Side-chain replacements in a minibinder against a Leeia DUF2867 domain-containing protein

Target sequence: MDRLYPERFPTEATLPARLLQQARYTDAWRLPLQQPALSPPALFLAVFGHRPGWLKGLFQLRNLLVRPFGLATSSRQQLDAQPDPAHCKVGDTLLGWTLYHLSEHELVIGRDNPHLDFRVVIRKQTSPTGTDALFATLCAPHNTAGRAYLRAILPFHRPGFRWLLARAVRAGRL

Starting binder sequence: DDDFDFDDFDLSKFSPSDLRRLLRAMESGDPREMIEAMAYFRENYDGPEVRFVYLAFWEAMFFQ

A model of the two together, with the target as the first chain:
Amino acid sequence: MDRLYPERFPTEATLPARLLQQARYTDAWRLPLQQPALSPPALFLAVFGHRPGWLKGLFQLRNLLVRPFGLATSSRQQLDAQPDPAHCKVGDTLLGWTLYHLSEHELVIGRDNPHLDFRVVIRKQTSPTGTDALFATLCAPHNTAGRAYLRAILPFHRPGFRWLLARAVRAGRL
Amino acid sequence: DDDFDFDDFDLSKFSPSDLRRLLRAMESGDPREMIEAMAYFRENYDGPEVRFVYLAFWEAMFFQ
């Protein structure tokens, strides 16, 4: 049975040093892959590309309630970008996140926004016991509002990240 | 050790006005409005509902 093992954030990851220095939150989990051939972009989509149905319903409800104050915002353009994981390259967008680094064994993806920068790192490692994936996250706030938000959401962020990984494992997607 | 399960939530547990409050805070993109909404739901709901609000704000911050 696949299990999640806590790890240190991979300081060897392909990230700007300033993000490592500015980070106020990091977390990392290692898990054995039952599908060791999945590429890092495919691993990303397996974890983050399966939004719960009630959340989809909440956003659909928003679209019904936000009548024509301007347009139906956005949602179409954010959802259209489902590139084939076999053809991803640096600069592409997956689920609204920018791909900053991609190799056979590593993906770095995330977003910079006005209040904080975040990254997810996926690294594949092969050992005598099989192939493992490391899923790591980093949040680097850069203003007071971003720090306040991170402090407020932080009790959820660790369990939520772990839950997404465990969910993908239970569904057999990893 | 992970009793969080976010797949099944019944949105009808929120009143229409509370749903509007949640959606407005999510759309704002404003950390302060999200923090205020989190406090509102924490004060007004005793069950696990606040965890789903946190996931919605997590989604709004990172996937929107």

The site on the target, a DUF2867 domain-containing protein from Leeia, was largely helical and hydrophobic. The 64-residue binder laid its N-terminal loop against target Trp54, Trp163 and Arg167, its first helix against Leu58 and Arg62, and its second against Tyr149. Its third helix ran from target Trp54 toward the strand residues Trp97, Arg111 and Phe118. All structures, and all verdicts on whether binding rose, fell or held steady, came from computation rather than measurement. Each mutant was compared with the parent sequence, meaning the best binder up to that point.

The first mutant carried Phe6Tyr in the binder's N-terminal loop, where phenylalanine had packed on target Trp163 and made a backbone hydrogen bond to Trp54. Predicted binding was improved, and the mutant became the parent sequence. Tyrosine kept both interactions and also reached target Phe156, while binder Met61 gained contact with target Leu116. The slightly longer aromatic side chain probably bridged the two target rings better.

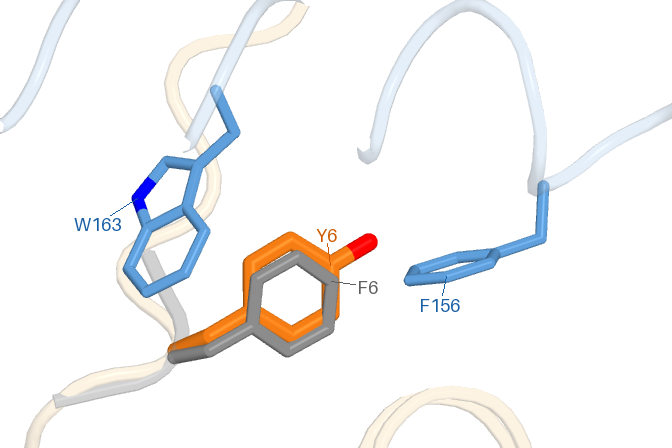
Phe6Tyr beside target Phe156 and Trp163, with the old side chain in gray, the new one in orange and target residues in blue. Dashes in these pictures mark polar contacts in a single prediction; the text counts only contacts that most of the models share.

Arg24Asp and Glu27Ala were made together in the first helix. Arg24 had no stable partner, and Glu27, which formed a salt bridge with target Arg62 in the starting model, only grazed it in the parent. The pair was predicted to be helpful and was carried forward. Ala27 packed on target Arg62, Asp24 brushed Leu65, and binder Ala60 gained contact with target Phe59. Alanine may have allowed a closer approach, or removing a positive charge may have suited this arginine-bearing surface; the two effects were not separated.

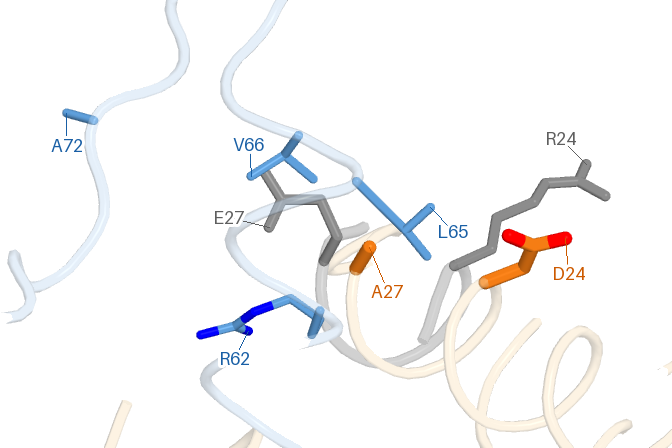
Arg24Asp and Glu27Ala near target Arg62, Leu65 and Val66.

The next mutant combined Pro31Ile in the second helix with Phe62Leu in the third. Pro31 had rested on target His115, Ala145 and Tyr149, and Phe62 among Leu116, Phe118, Cys139 and Ile153. Predicted binding was sharply reduced. Ile31 lost target Ala145, while Leu62 kept only Phe118 of the four and shifted toward Trp97. Either disturbance could have been responsible.

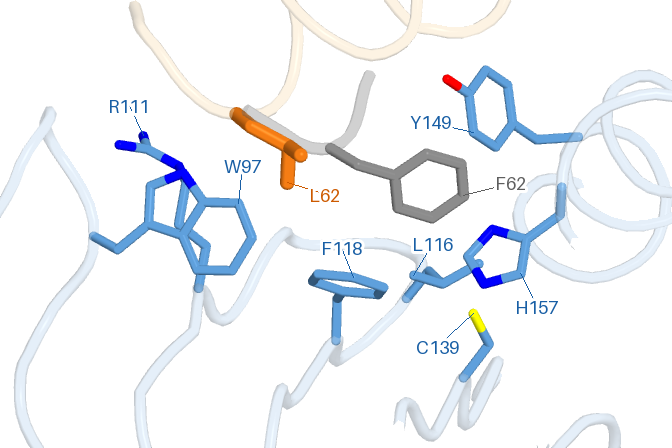
Phe62Leu with target Trp97, Leu116, Phe118 and Cys139.

Asp7Lys and Leu23Ile replaced a loop residue that formed a salt bridge with target Arg167 and a first-helix residue that packed on target Leu58, Leu61, Arg62 and Leu65. Together they were predicted to be very harmful. The binder could not be placed reliably, leaving no contacts to interpret. Lysine may have been repelled by the arginine, and β-branched isoleucine may have fitted the helix poorly.

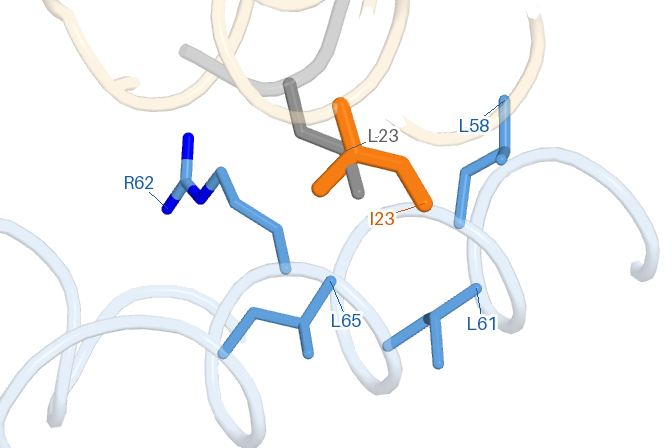
Leu23Ile with target Leu58, Leu61, Arg62 and Leu65.

Tyr6Pro replaced the binder ring lying on target Phe156 and Trp163. A large reduction in binding was predicted. Proline kept the backbone hydrogen bond to target Trp54 but packed on Arg167 instead of the two aromatics, and the binder's second helix lost several contacts. The backbone bond alone apparently could not make up for the missing ring.

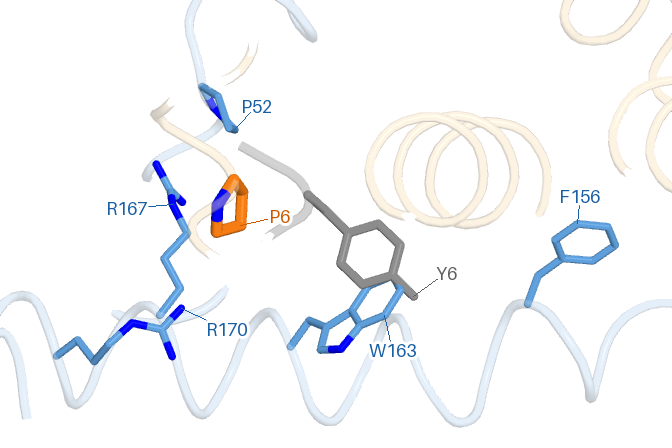
Tyr6Pro near target Phe156, Trp163 and Arg167.

Ala27Gly and Ala60Pro changed two helical alanines, which had touched target Arg62 and Phe59 respectively. Predicted binding fell steeply. Gly27 hardly reached the arginine, Pro60 had no consistent partner, and binder Phe62 lost target Leu116. Glycine and proline both tend to destabilize helices, so the loss may have reflected a weakened fold as well as lost packing.

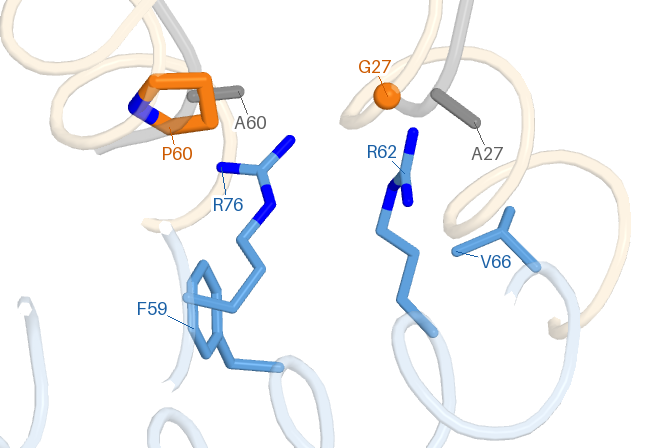
Ala27Gly and Ala60Pro with target Phe59 and Arg62.

Phe62Leu was then made alone, at the binder position surrounded by target Leu116, Phe118, Cys139 and Ile153. It was predicted to be strongly harmful. Leucine again kept Phe118, gave up the other three and moved toward Trp97. New backbone hydrogen bonds to target Trp97 and Arg111 did not compensate, suggesting that this pocket needed the size and flat shape of the phenyl ring.

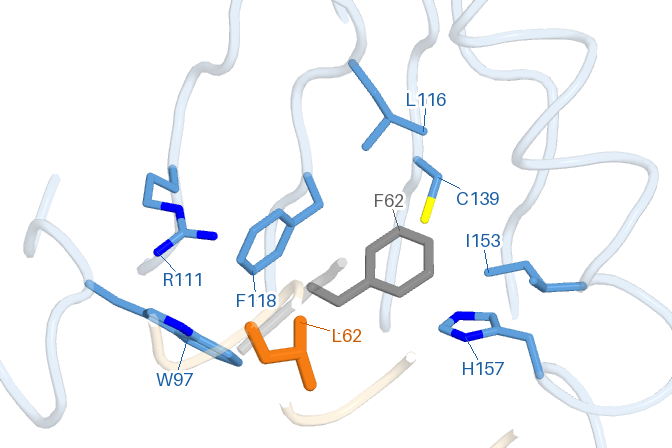
Phe62Leu among target Trp97, Arg111, Leu116, Phe118, Cys139 and Ile153.

Pro31Ile was also made alone, replacing the proline against target His115, Ala145 and Tyr149. Predicted binding was greatly reduced, so each half of the earlier pair was damaging by itself. Isoleucine touched the same three residues, and that local packing did not explain the result. Binder Met34 lost target Tyr149 and binder Phe62 lost target Cys139, hinting that proline had helped position the second helix and its neighbors.

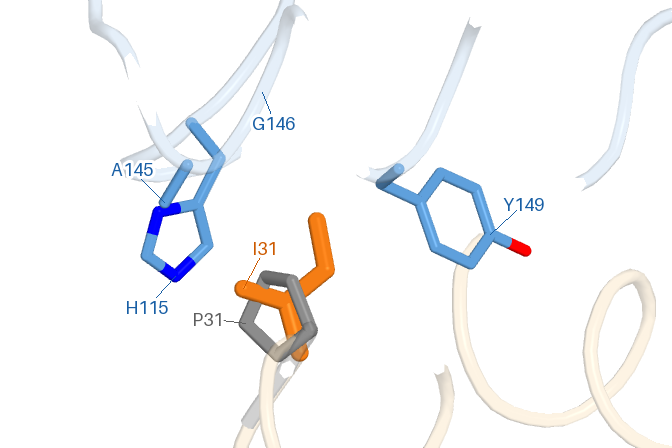
Pro31Ile against target His115, Ala145 and Tyr149.

Asp1Asn came with Phe52Gly. Binder Asp1 had only skimmed target Arg162, whereas Phe52, in the third helix, packed on target Trp54. The combination was predicted to be harmful. Asn1 found no lasting contact and Gly52 scarcely met the tryptophan, while binder Tyr6 and Asp7 lost their packing on target Phe156 and Arg167. Removing the ring seemed the likelier cause, although neither replacement was tested alone.

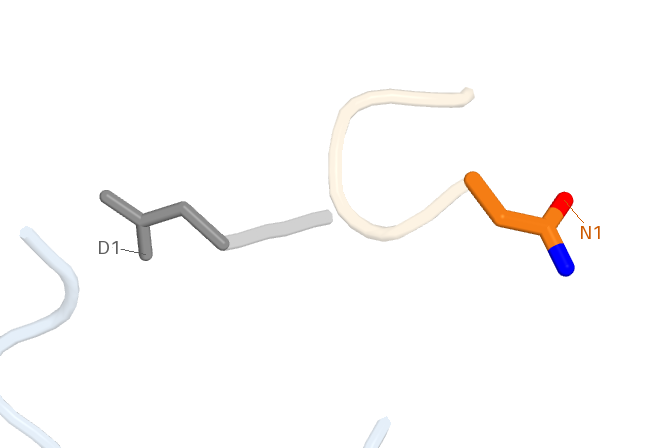
Asp1Asn, with the old binder laid onto the new pose and no target residue close enough to be drawn.

Tyr6Leu put an aliphatic side chain where the binder's tyrosine had met target Phe156 and Trp163. Predicted binding was severely reduced, and no dependable binding pose emerged. Taken with the proline result, this suggested that hydrophobicity was insufficient here and that the target favored an aromatic ring.

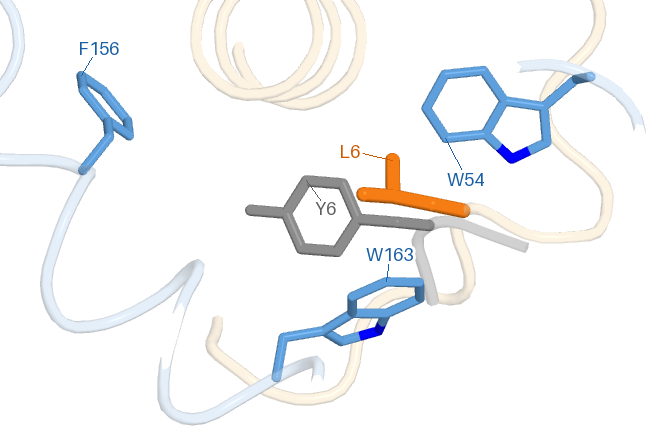
Tyr6Leu with target Trp54, Phe156 and Trp163.

Tyr6Ile and Phe62Glu changed both that tyrosine and the phenylalanine in the target pocket lined by Leu116, Phe118, Cys139 and Ile153. This mutant was predicted to be very harmful, and its position on the target was uncertain. Losing the ring at binder position 6 and putting a charge into a hydrophobic pocket were each plausible causes.

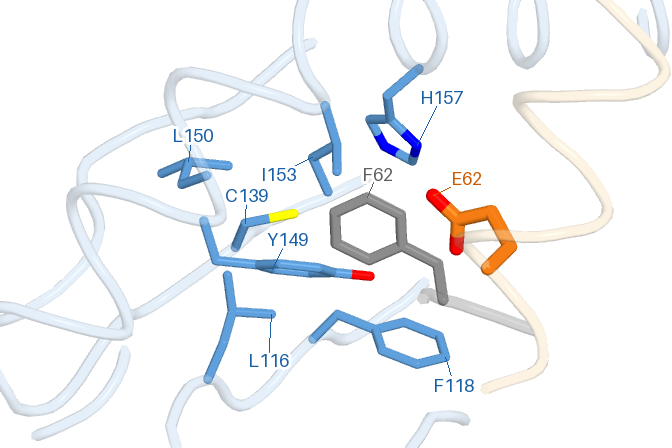
Phe62Glu among target Leu116, Phe118, Cys139 and Ile153.

Asp7Glu lengthened the binder's acidic partner for target Arg167 by one methylene. Predicted binding was essentially unchanged, and the parent sequence was retained. Glutamate preserved the salt bridge and added packing on target Trp163, while binder Tyr6, Leu55 and Trp58 lost contact with target Phe156. The flexible arginine seemed able to accommodate either acid.

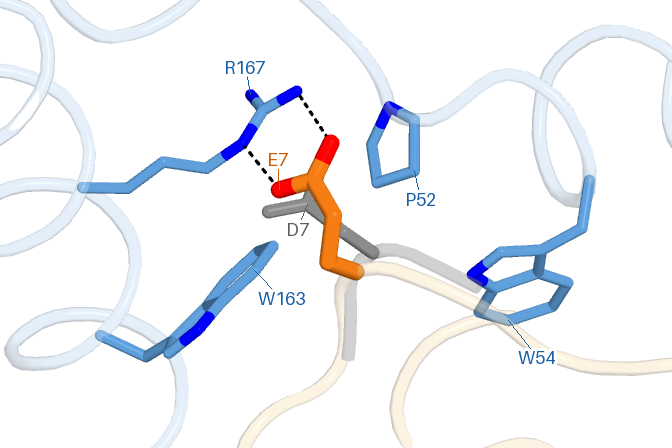
Asp7Glu beside target Trp163 and Arg167.

Ala56Leu enlarged a third-helix residue that had lain just within reach of target Leu55, Leu58 and Phe59. The replacement was predicted to be highly harmful. Leucine packed on target Leu58, but binder Leu22 lost that same partner, and binder Phe9 and Leu55 lost target Trp54. The added bulk probably wedged a closely fitted region apart.

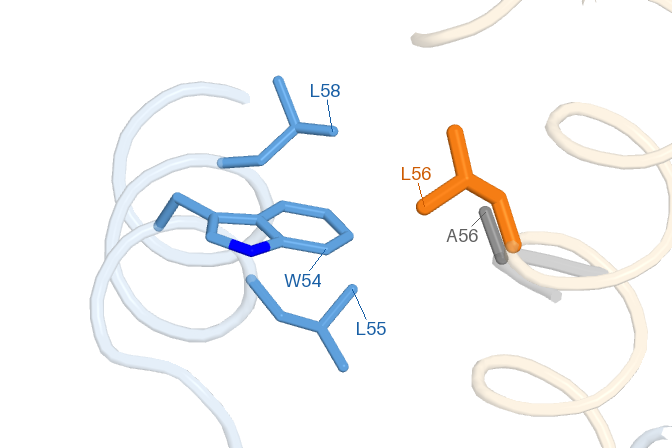
Ala56Leu facing target Trp54, Leu55 and Leu58.

Leu55Met was paired with Gln64Asn. Binder Leu55 had packed on target Trp54, Leu55 and Phe156, while the C-terminal Gln64 touched target Phe59 and made a backbone hydrogen bond to Arg111. Predicted binding was improved, and this mutant became the parent sequence. Methionine kept the leucine's partners and extended to target Pro52 and Trp163. Asparagine stayed on target Phe59 but exchanged the Arg111 bond for backbone and side-chain hydrogen bonds to Arg62. The longer, flexible methionine, the new polar bonds, or both could have supplied the gain.

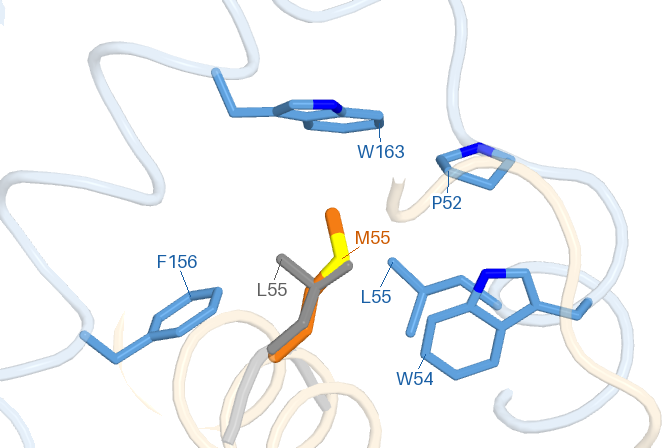
Leu55Met among target Pro52, Trp54, Leu55, Phe156 and Trp163.

Tyr6Pro and Tyr54His replaced two binder tyrosines that both packed on target Phe156, with Tyr6 also touching Trp163. A large drop in binding was predicted. His54 stayed on Phe156, but Pro6 lost both that residue and the backbone bond to Trp54, and binder Asp7 stopped packing on target Arg167. Proline had already been damaging alone in an earlier parent, so little could be concluded about histidine.

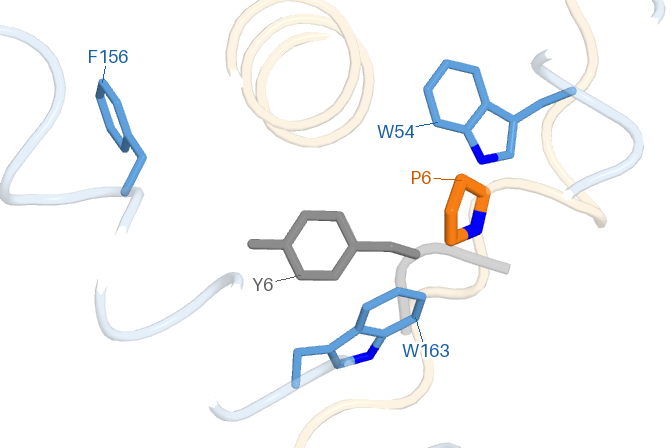
Tyr6Pro with target Trp54, Phe156 and Trp163.

Met26Trp changed a first-helix residue that lay against target Leu58, Phe59 and Arg62. Predicted binding was much reduced. Tryptophan reached the same three residues, but binder Leu22, Met55 and Glu59 lost their packing on target Leu58, Pro52 and Arg51 respectively. The rigid indole probably displaced its neighbors where methionine could bend to fit.

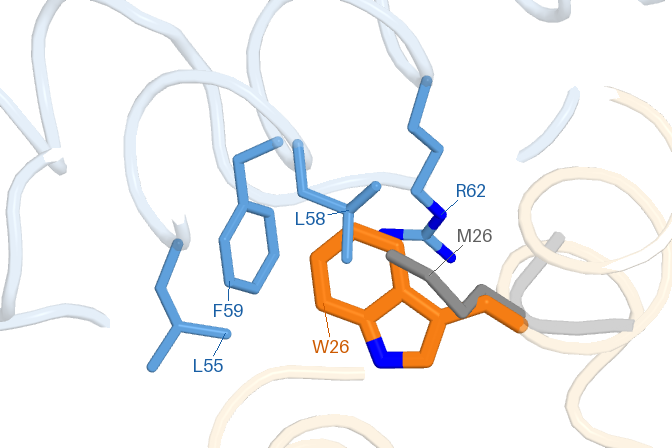
Met26Trp against target Leu58, Phe59 and Arg62.

Tyr6Pro was combined with Ala56Thr, replacing the binder ring on target Phe156 and Trp163 and the alanine that lightly touched target Trp54, Leu55, Leu58 and Phe59. The pair was predicted to be severely harmful, and no trustworthy pose was obtained. Threonine may have crowded its surroundings, but the proline could have accounted for the loss by itself.

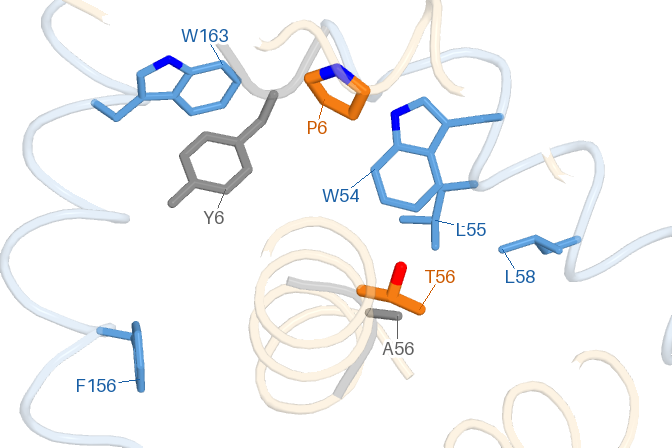
Tyr6Pro and Ala56Thr with target Trp54, Leu55, Leu58, Phe156 and Trp163.

The best design overall carried Phe6Tyr, Arg24Asp, Glu27Ala, Leu55Met and Gln64Asn. Its predicted binding was greatly improved over the starting binder, and its interface was modelled with confidence.

Best binder sequence: DDDFDYDDFDLSKFSPSDLRRLLDAMASGDPREMIEAMAYFRENYDGPEVRFVYMAFWEAMFFN

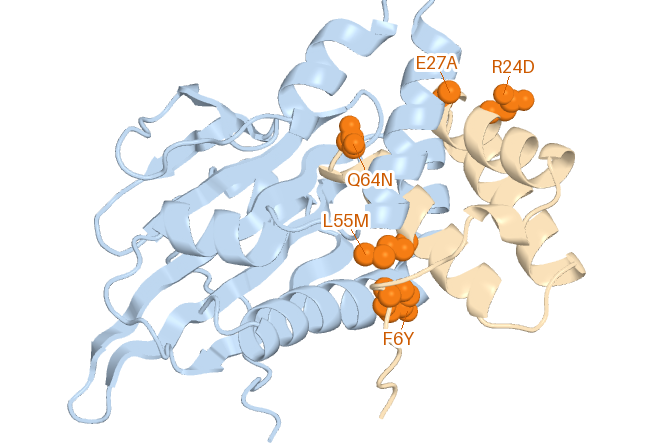
The whole final complex, with the target in pale blue, the binder in pale orange and side chains that differ from the start as orange spheres.

The predictions favored an aromatic ring at binder position 6, preferably tyrosine, against target Phe156 and Trp163, and phenylalanine at 62 in the pocket of target Leu116, Phe118, Cys139 and Ile153. They also favored proline at binder position 31, flexible methionine at 26 and a small residue at 56, and accepted either acid at 7 opposite target Arg167. Met55 by target Trp54 and Trp163, Asn64 and Ala27 by target Arg62, and Asp24 were supported only as parts of pairs. Binder Trp58 and Phe63 packed extensively on the target, near His157 and Trp97 respectively, but were never varied.

The clearest changes to avoid, by these predictions, were non-aromatic residues at binder position 6, leucine at 62, isoleucine at 31 and extra bulk at 26 or 56. Paired replacements also cautioned against lysine at 7, isoleucine at 23, glutamate at 62, and glycine or proline at the helical positions 27, 52 and 60.